Reshaping a nanobody against a rubredoxin-like protein

The target is a rubredoxin-like domain-containing protein from Bacillaceae: MLSYRFRKEYYYCSSCDEQFTTDELDGSVEPEWYCPKCKENLDIFALDKDEKLVVQRKYPEDLVVGDRIYVVGYGYHGIHKLMNKNKIKKGYALSLLEHGRLEVAKDQWLNIHEGTWNPSNTSIDLNI

The starting binder is a 121-residue nanobody: QVQLQESGGGLVQPGGSLRLSCAASGRTSRIREMSWFRQAPGKEREFVAVAKWKSGKTFYADSVQGRFTVSRDDAKNTVYLQMNSLKPEDTAVYYCAIALGYSDSPDYQYWGQGTQVTVSA

In silico complex, binder last:
């Protein structure tokens, strides 16, 4: 599963050094992954079970080689580097290191792994 | 691997000025911020100043606000600390520290070896 939503998500723009709530994001065309002020990708601080991730969300056309794609399956959570992206009739074919070939529709957004965090002790001032 | 090189420390009279530099080299593509800390003899290490990389925002400890200025050169991955109106209580080893990417540790991942600043008559 590629378009995965975490149980708790907090939205931060590193270019503005500012957190946004979901209400503040509702007025944009692409909420949850673009800063409403500067339009840069938001860093999404996520919590889900034992997962404490920082991700950015991208459509397939915005993926670049080297992006670390978060993949969720039955009993599986993995991060796979994008090695190649080819346009195909129905979207894109992605070559993922240690996962293989994956076809995605052009409107299927993905979580791109940017790191981890600790909600109890983060260097970023977040209202959690 | 990242390496940090501090320079500019020395002996100065009260009321004097010094400028510290900290240059980062190696794998620096994901800089979030670069900070200055100091440690006086017998005391805990304390925060002095930070430069946030993408936003350009700077923050200072209360004890140095108005006297110290942090600036940066993005092209050289270098941060500077201009210290004016120096006082004997500013005597310490000054450390540069860098945060790269996101991690579940609050600590900075890489530290310089420090540069001594001594303020005495």
């Amino acid at each position: 599963m590629l378009s995965y939503r975490f149980r708790k998500e907090y939205y931060y723009c590193s270019s503005c050094d500012e957190q946004f709530t979901t209400d503040e994001l509702d007025g944009s065309v692409e909420p949850e992954w673009y800063c409403p002020k500067c339009k840069e990708n938001l860093d999404i601080f996520a919590l889900d079970k034992d997962e404490k991730l920082v991700v950015q969300r991208k459509y397939p056309e915005d993926l670049v080689v080297g992006d670390r794609i978060y993949v969720v399956g039955y009993g599986y959570h993995g991060i796979h580097k994008l090695m190649n992206k080819n346009k195909i009739k129905k979207g894109y074919a992605l070559s993922l290191l240690e996962h293989g070939r994956l076809e995605v529709a052009k409107d299927q957004w993905l979580n791109i792994h940017e790191g981890t965090w600790n909600p109890s002790n983060t260097s970023i001032d977040l209202n959690i | 691997q990242v390496q940090l090189q501090e320079s500019g420390g020395g002996l100065v009279q009260p009321g004097g000025s010094l400028r510290l530099s900290c240059a980062a080299s190696g794998r620096t593509s994901r800089i979030r911020e670069m900070s200055w800390f100091r440690q006086a003899p017998g005391k805990e290490r304390e925060f002095v100043a930070v430069a946030k990389w993408k936003s350009g925002k700077t923050f200072y400890a209360d004890s140095v606000q108005g006297r110290f200025t942090v600036s940066r050169d993005d092209a050289k991955n270098t941060v500077y600390l201009q210290m004016n109106s120096l006082k004997p209580e500013d005597t310490a080893v000054y450390y540069c520290a860098i945060a790269l990417g996101y991690s579940d540790s609050p600590d900075y991942q890489y530290w310089g070896q420090g540069t001594q600043v001594t303020v005495s008559a």

Numbering is sequential along each chain, not by an antibody scheme. The site combines strands and loops. The nanobody's CDR3 loop pairs backbones with target Thr116, CDR2 meets the stretch from target Ser14 to Asp17, and CDR1 reaches target Glu114 and Ser123.

All structures and binding changes here are computed, not measured. Each trial modifies the best design so far, called the parent.

1. How does the p.Tyr102Val variant compare with the parent? It is predicted to bind more weakly. This CDR3 tyrosine hydrogen-bonds to target Asp43 and rests against target Phe45, Val54, Glu114 and Gly115. The variant has no reliable pose, probably because valine lacks both the reach and the hydroxyl.

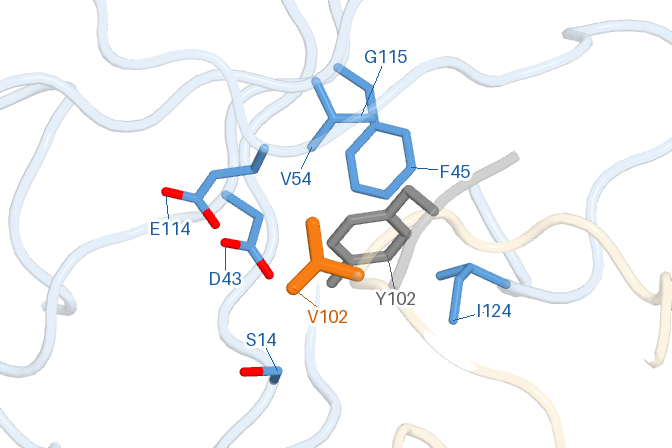
Overlaid on the parent's pose, p.Tyr102Val is shown with the old side chain gray, the new one orange, and target residues including Asp43, Phe45 and Val54 blue. The close-ups each come from a single predicted structure, whose polar contacts are dashed; the discussion ignores those that don't recur across predictions.

2. Does p.Tyr102His weaken or strengthen binding? It weakens predicted binding, and the nanobody cannot be placed with confidence. Histidine keeps a ring, but a smaller, more polar one that may cover target Phe45 and Val54 poorly.

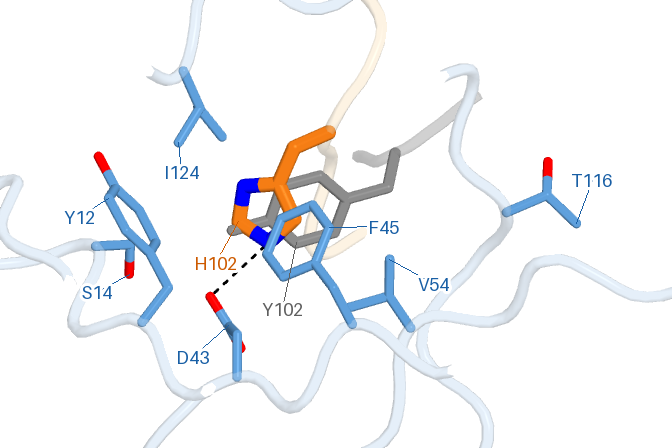
The p.Tyr102His replacement with target Asp43, Phe45 and Val54.

3. What is the effect of p.Ser103Leu in CDR3? The predicted effect is negative. Serine pairs its backbone with target Thr116, whereas the variant finds no convincing pose. Extra bulk may disturb the loop's fit.

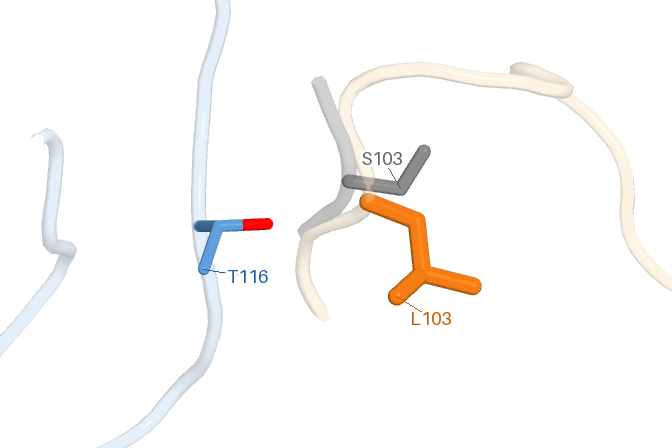
The p.Ser103Leu replacement with target Thr116.

4. How does the nanobody fare with p.Arg30Ser and p.Ser55Gly? Modelled binding is weaker. In the parent, CDR1's Arg30 hydrogen-bonds to the target Glu114 backbone, while CDR2's Ser55 only grazes target residues 14 to 17. The new pose is uncertain, and neither replacement can be singled out.

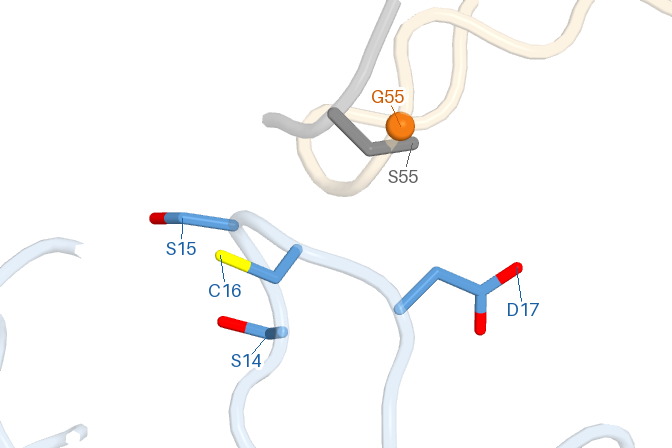
The p.Ser55Gly replacement with target Ser14, Ser15, Cys16 and Asp17.

5. Do p.Arg32His, p.Lys57Asn, p.Tyr102Asn and p.Asp104Pro weaken or strengthen binding? Together they weaken it in the model, leaving no dependable pose. The binder gives up its Tyr102 ring and the Lys57 charge that pairs with target Asp17. Proline may also distort CDR3 beside target Thr116.

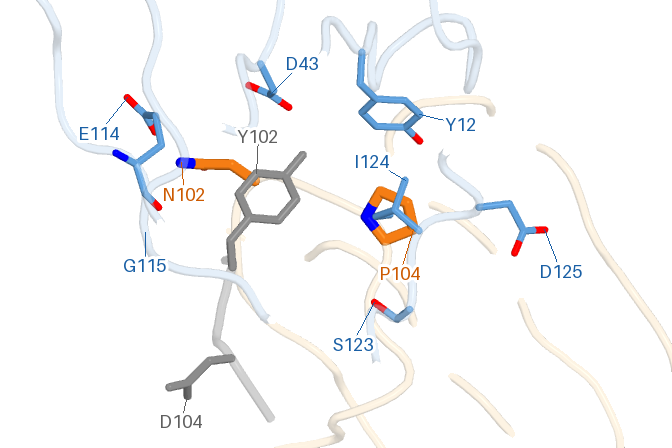
An overlay of p.Tyr102Asn and p.Asp104Pro on the parent's pose, with target Asp43, Glu114 and Gly115.

6. What effect do p.Phe59Val and p.Asp104Glu have? The prediction is positive, and this variant becomes the parent. In CDR3, Asp104 lies against target Trp117 and Asn118. Glutamate, one carbon longer, keeps the Trp117 contact and reaches target Lys52 to form a salt bridge. That plausibly explains the gain, although the CDR2 replacement, which ends a faint contact with target Asp17, may contribute.

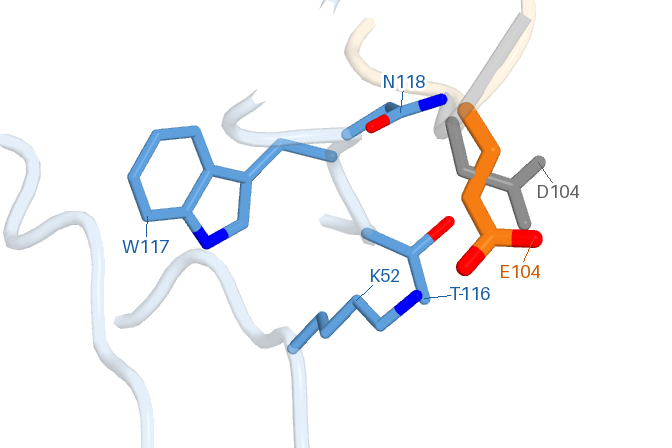
The p.Asp104Glu replacement with target Lys52, Thr116, Trp117 and Asn118.

7. How does a variant with p.Arg32His, p.Ser55Asp, p.Tyr102Phe and p.Ser103Asp compare? It is predicted to bind far more weakly, and its placement is unresolved. Phenylalanine lacks tyrosine's hydroxyl for bonding to target Asp43, and the added negative charges may suit this acid-rich site poorly.

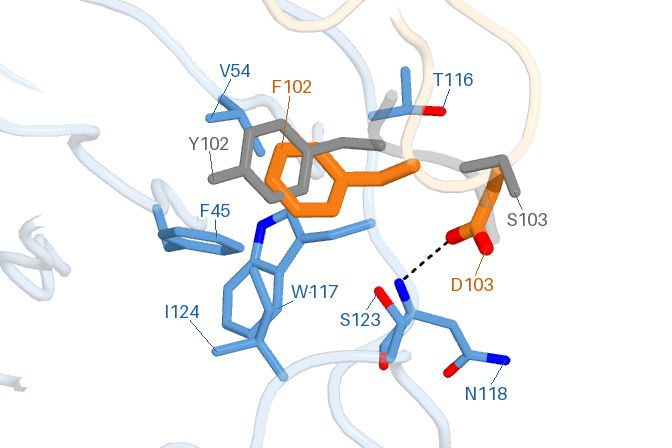
The p.Tyr102Phe and p.Ser103Asp replacements with target Phe45, Val54 and Thr116.

8. Do p.Arg30Leu, p.Arg32Tyr, p.Tyr102Ala and p.Glu104Ile loosen or tighten binding? They greatly loosen predicted binding, and no clear pose emerges. Alanine removes the ring that covers target Phe45, and isoleucine cannot form the salt bridge to target Lys52. Either loss could matter, as could the CDR1 changes.

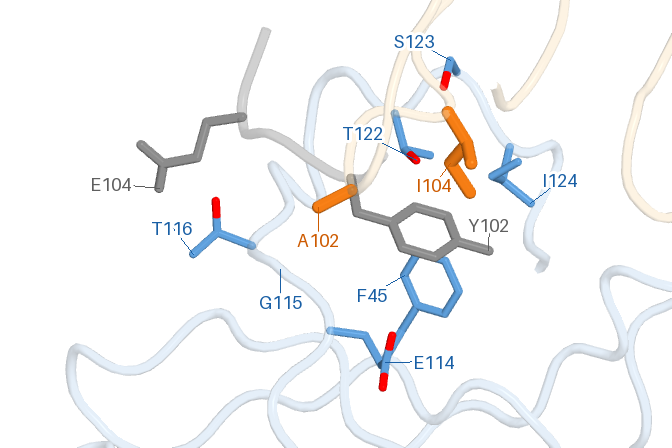
An overlay of p.Tyr102Ala and p.Glu104Ile on the parent's pose, with target Phe45, Glu114 and Thr116.

9. What is the effect of p.Glu33Tyr in CDR1? The computed effect is positive, so it is carried forward. Glutamate has no lasting target contact, whereas tyrosine lies against target Ile124 and Asp125 and hydrogen-bonds to the latter. Binder Arg32 trades its bond to target Ser123 for a salt bridge with Asp125, and binder Lys52 gains contact with target Ile124. Removing a negative charge probably makes this acidic stretch easier to approach.

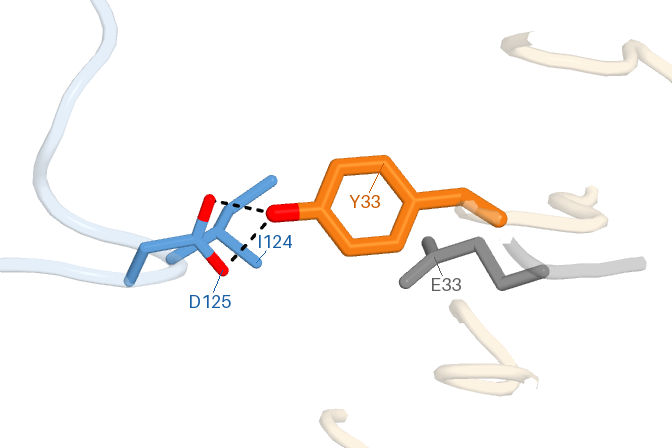
The p.Glu33Tyr replacement with target Ile124 and Asp125.

10. How does the nanobody bind with p.Arg32Tyr, p.Tyr33Glu, p.Lys52Arg and p.Glu104Asp? Far more weakly, the model predicts, with no trustworthy pose. The set reverses the replacements that reach target Asp125 and target Lys52, and alters binder Arg32 and Lys52, which both form salt bridges with Asp125. Their separate costs are unknown.

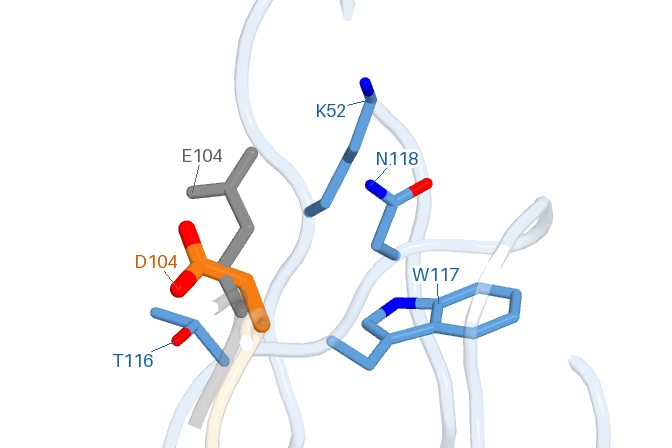
The p.Glu104Asp replacement with target Lys52, Thr116 and Trp117.

11. Do p.Arg32Leu, p.Gly101Arg, p.Pro106Gly and p.Gln109Asp weaken or strengthen binding? They strengthen predicted binding, and all are kept. Where glycine has no steady contact, CDR3's Arg101 lies against target Arg68, His113 and Glu114 and hydrogen-bonds to His113. Binder Tyr102 adds backbone pairing with target Glu114, and binder Arg30 gains bonds to target Ser14 and Asp43. These gains may outweigh the like charge of Arg68 and the bonds that binder positions 32 and 33 lose with target Asp125. Positions 106 and 109 make little or no contact, but no replacement is tested alone.

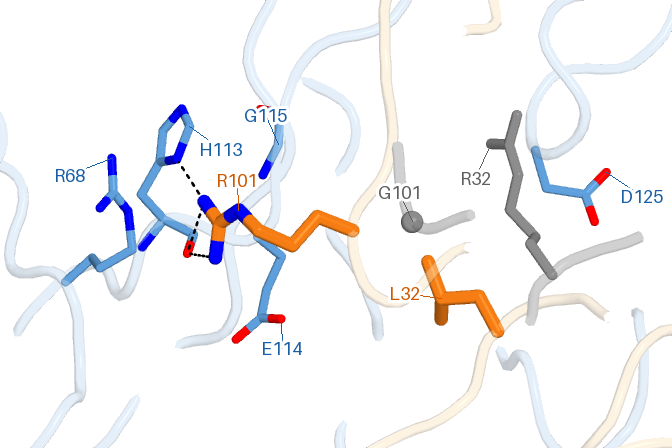
The p.Gly101Arg and p.Arg32Leu replacements with target Arg68, His113, Glu114 and Asp125.

12. What effect do p.Val50Gly, p.Lys54Thr, p.Tyr102Glu and p.Gly106Tyr have? The prediction is strongly negative, and the pose is uncertain. Glutamate at 102 would put a negative charge near target Asp43 and Glu114. CDR2 also loses the side chains that touch target Leu126 and pair with target Glu40.

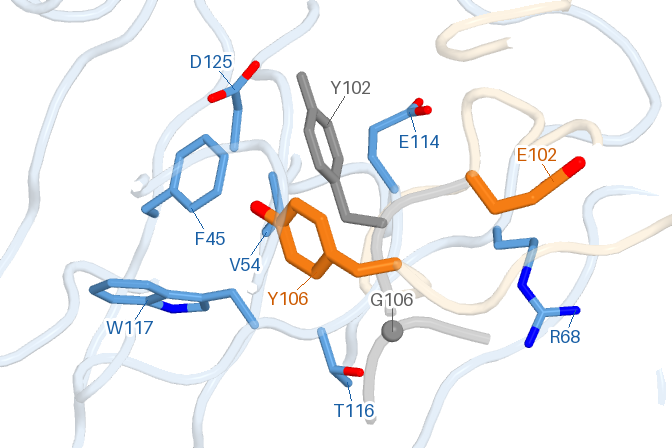
An overlay of p.Tyr102Glu and p.Gly106Tyr on the parent's pose, with target Phe45, Val54 and Glu114.

13. How does a variant with p.Tyr33Trp, p.Val59Pro, p.Ser103Arg and p.Gly106Arg compare? It is expected to bind far more weakly. Binder position 33 shifts from target Asp125 and Leu126 to Ser123 and Ile124, and position 59 loses Leu126. Binder positions 103 and 104 lose their backbone bonds to target Thr116, and the salt bridge to target Lys52 disappears. A dislodged CDR3 is probably part of the cause.

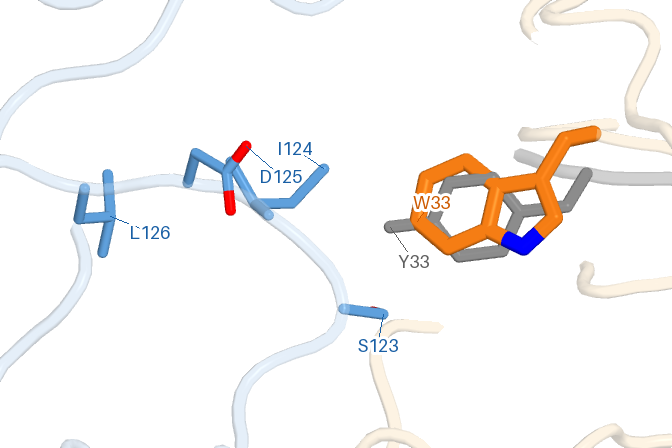
The p.Tyr33Trp replacement with target Ser123, Ile124, Asp125 and Leu126.

14. Does p.Arg30Asn in CDR1 weaken or strengthen binding? It strengthens modelled binding and joins the parent. Arginine hydrogen-bonds to target Ser14 and forms salt bridges with target Asp43 and Glu114, while asparagine makes no persistent contact. Binder Tyr33 regains its hydrogen bond to target Asp125, but binder Lys54 loses its bridge to target Glu40. The contacts do not readily explain the gain.

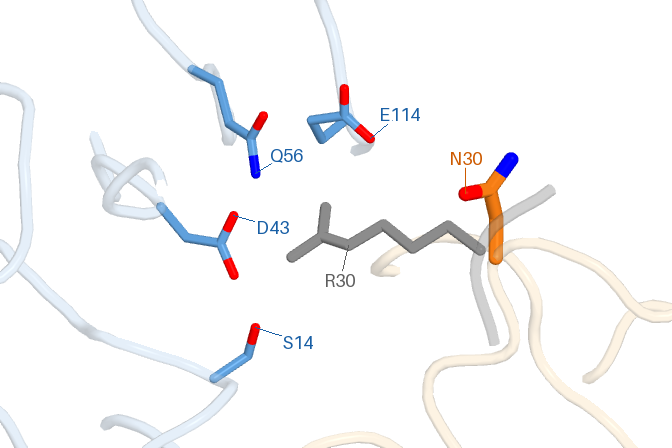
The p.Arg30Asn replacement with target Ser14, Asp43 and Glu114.

15. What is the effect of p.Ser103Phe? The predicted effect is negative. Phenylalanine keeps serine's backbone pairing with target Thr116, but neighbouring binder Glu104 loses its own, along with its salt bridge to target Lys52. As with leucine, bulk here may unsettle CDR3.

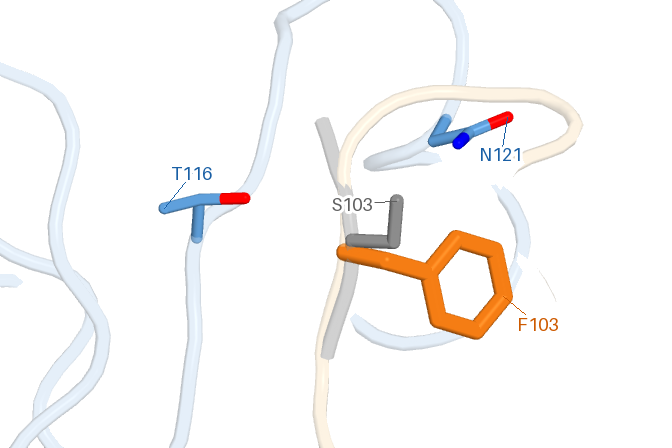
The p.Ser103Phe replacement with target Thr116 and Asn121.

16. How does the nanobody fare with p.Lys54Gly, p.Ser55Gly, p.Lys57Arg and p.Arg101Gly? Computed binding is far weaker, with no credible pose. In the parent, these CDR2 residues meet target Ser14 and Asp17, and Arg101 rests on target Glu114. The glycines remove contact surface and may make both loops too flexible.

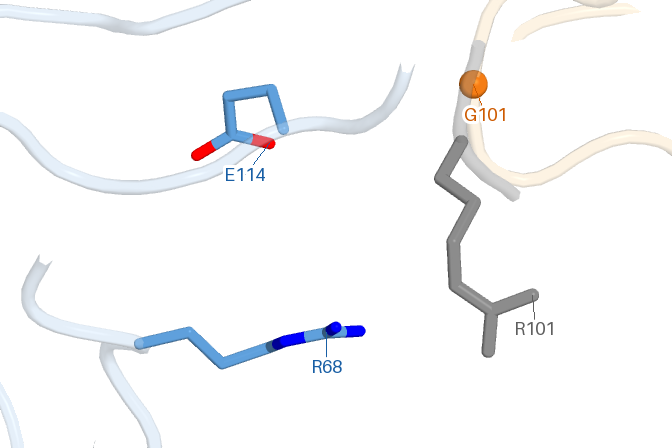
An overlay of p.Arg101Gly on the parent's pose, with target Arg68 and Glu114.

The best design comes from trial 14 and is predicted to bind far better than the start, with a confidently modelled interface. It carries p.Arg30Asn, p.Arg32Leu, p.Glu33Tyr, p.Phe59Val, p.Gly101Arg, p.Asp104Glu, p.Pro106Gly and p.Gln109Asp.

Its sequence is: QVQLQESGGGLVQPGGSLRLSCAASGRTSNILYMSWFRQAPGKEREFVAVAKWKSGKTVYADSVQGRFTVSRDDAKNTVYLQMNSLKPEDTAVYYCAIALRYSESGDYDYWGQGTQVTVSA

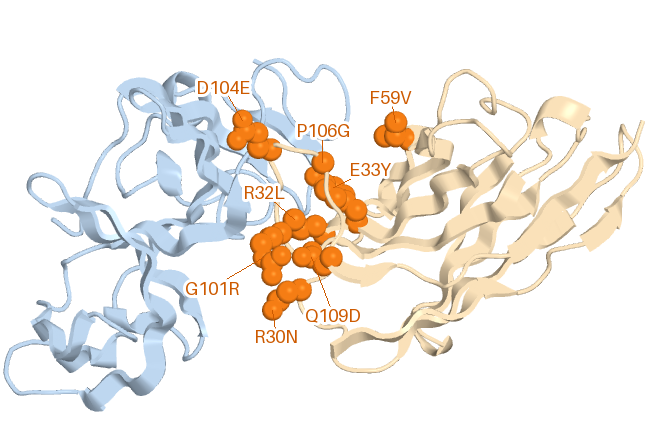
The final complex, with the target pale blue, the binder pale orange and side chains that differ from the start as orange spheres.

What does this target want from a binder? The predictions favor a CDR3 whose residues 102 to 104 pair backbones with the target strand around Thr116. They prefer tyrosine at 102, covering target Phe45 and Val54 while bonding to Asp43, and a small serine at 103. Glutamate at 104, reaching target Lys52, and arginine at 101, against target Glu114, also look useful, though both arrive with other replacements.

Around that core, the predictions favor tyrosine at binder position 33 facing target Asp125, and asparagine over arginine at 30. The best design also keeps its CDR2 contacts: binder Lys52 bridges target Asp17 and Asp125, while binder Lys54, Ser55 and Lys57 cover target Ser14 and Asp17. The model argues against smaller residues at 102, bulk at 103 and an acid at 33 and, less certainly, against replacing contacting loop residues with glycine.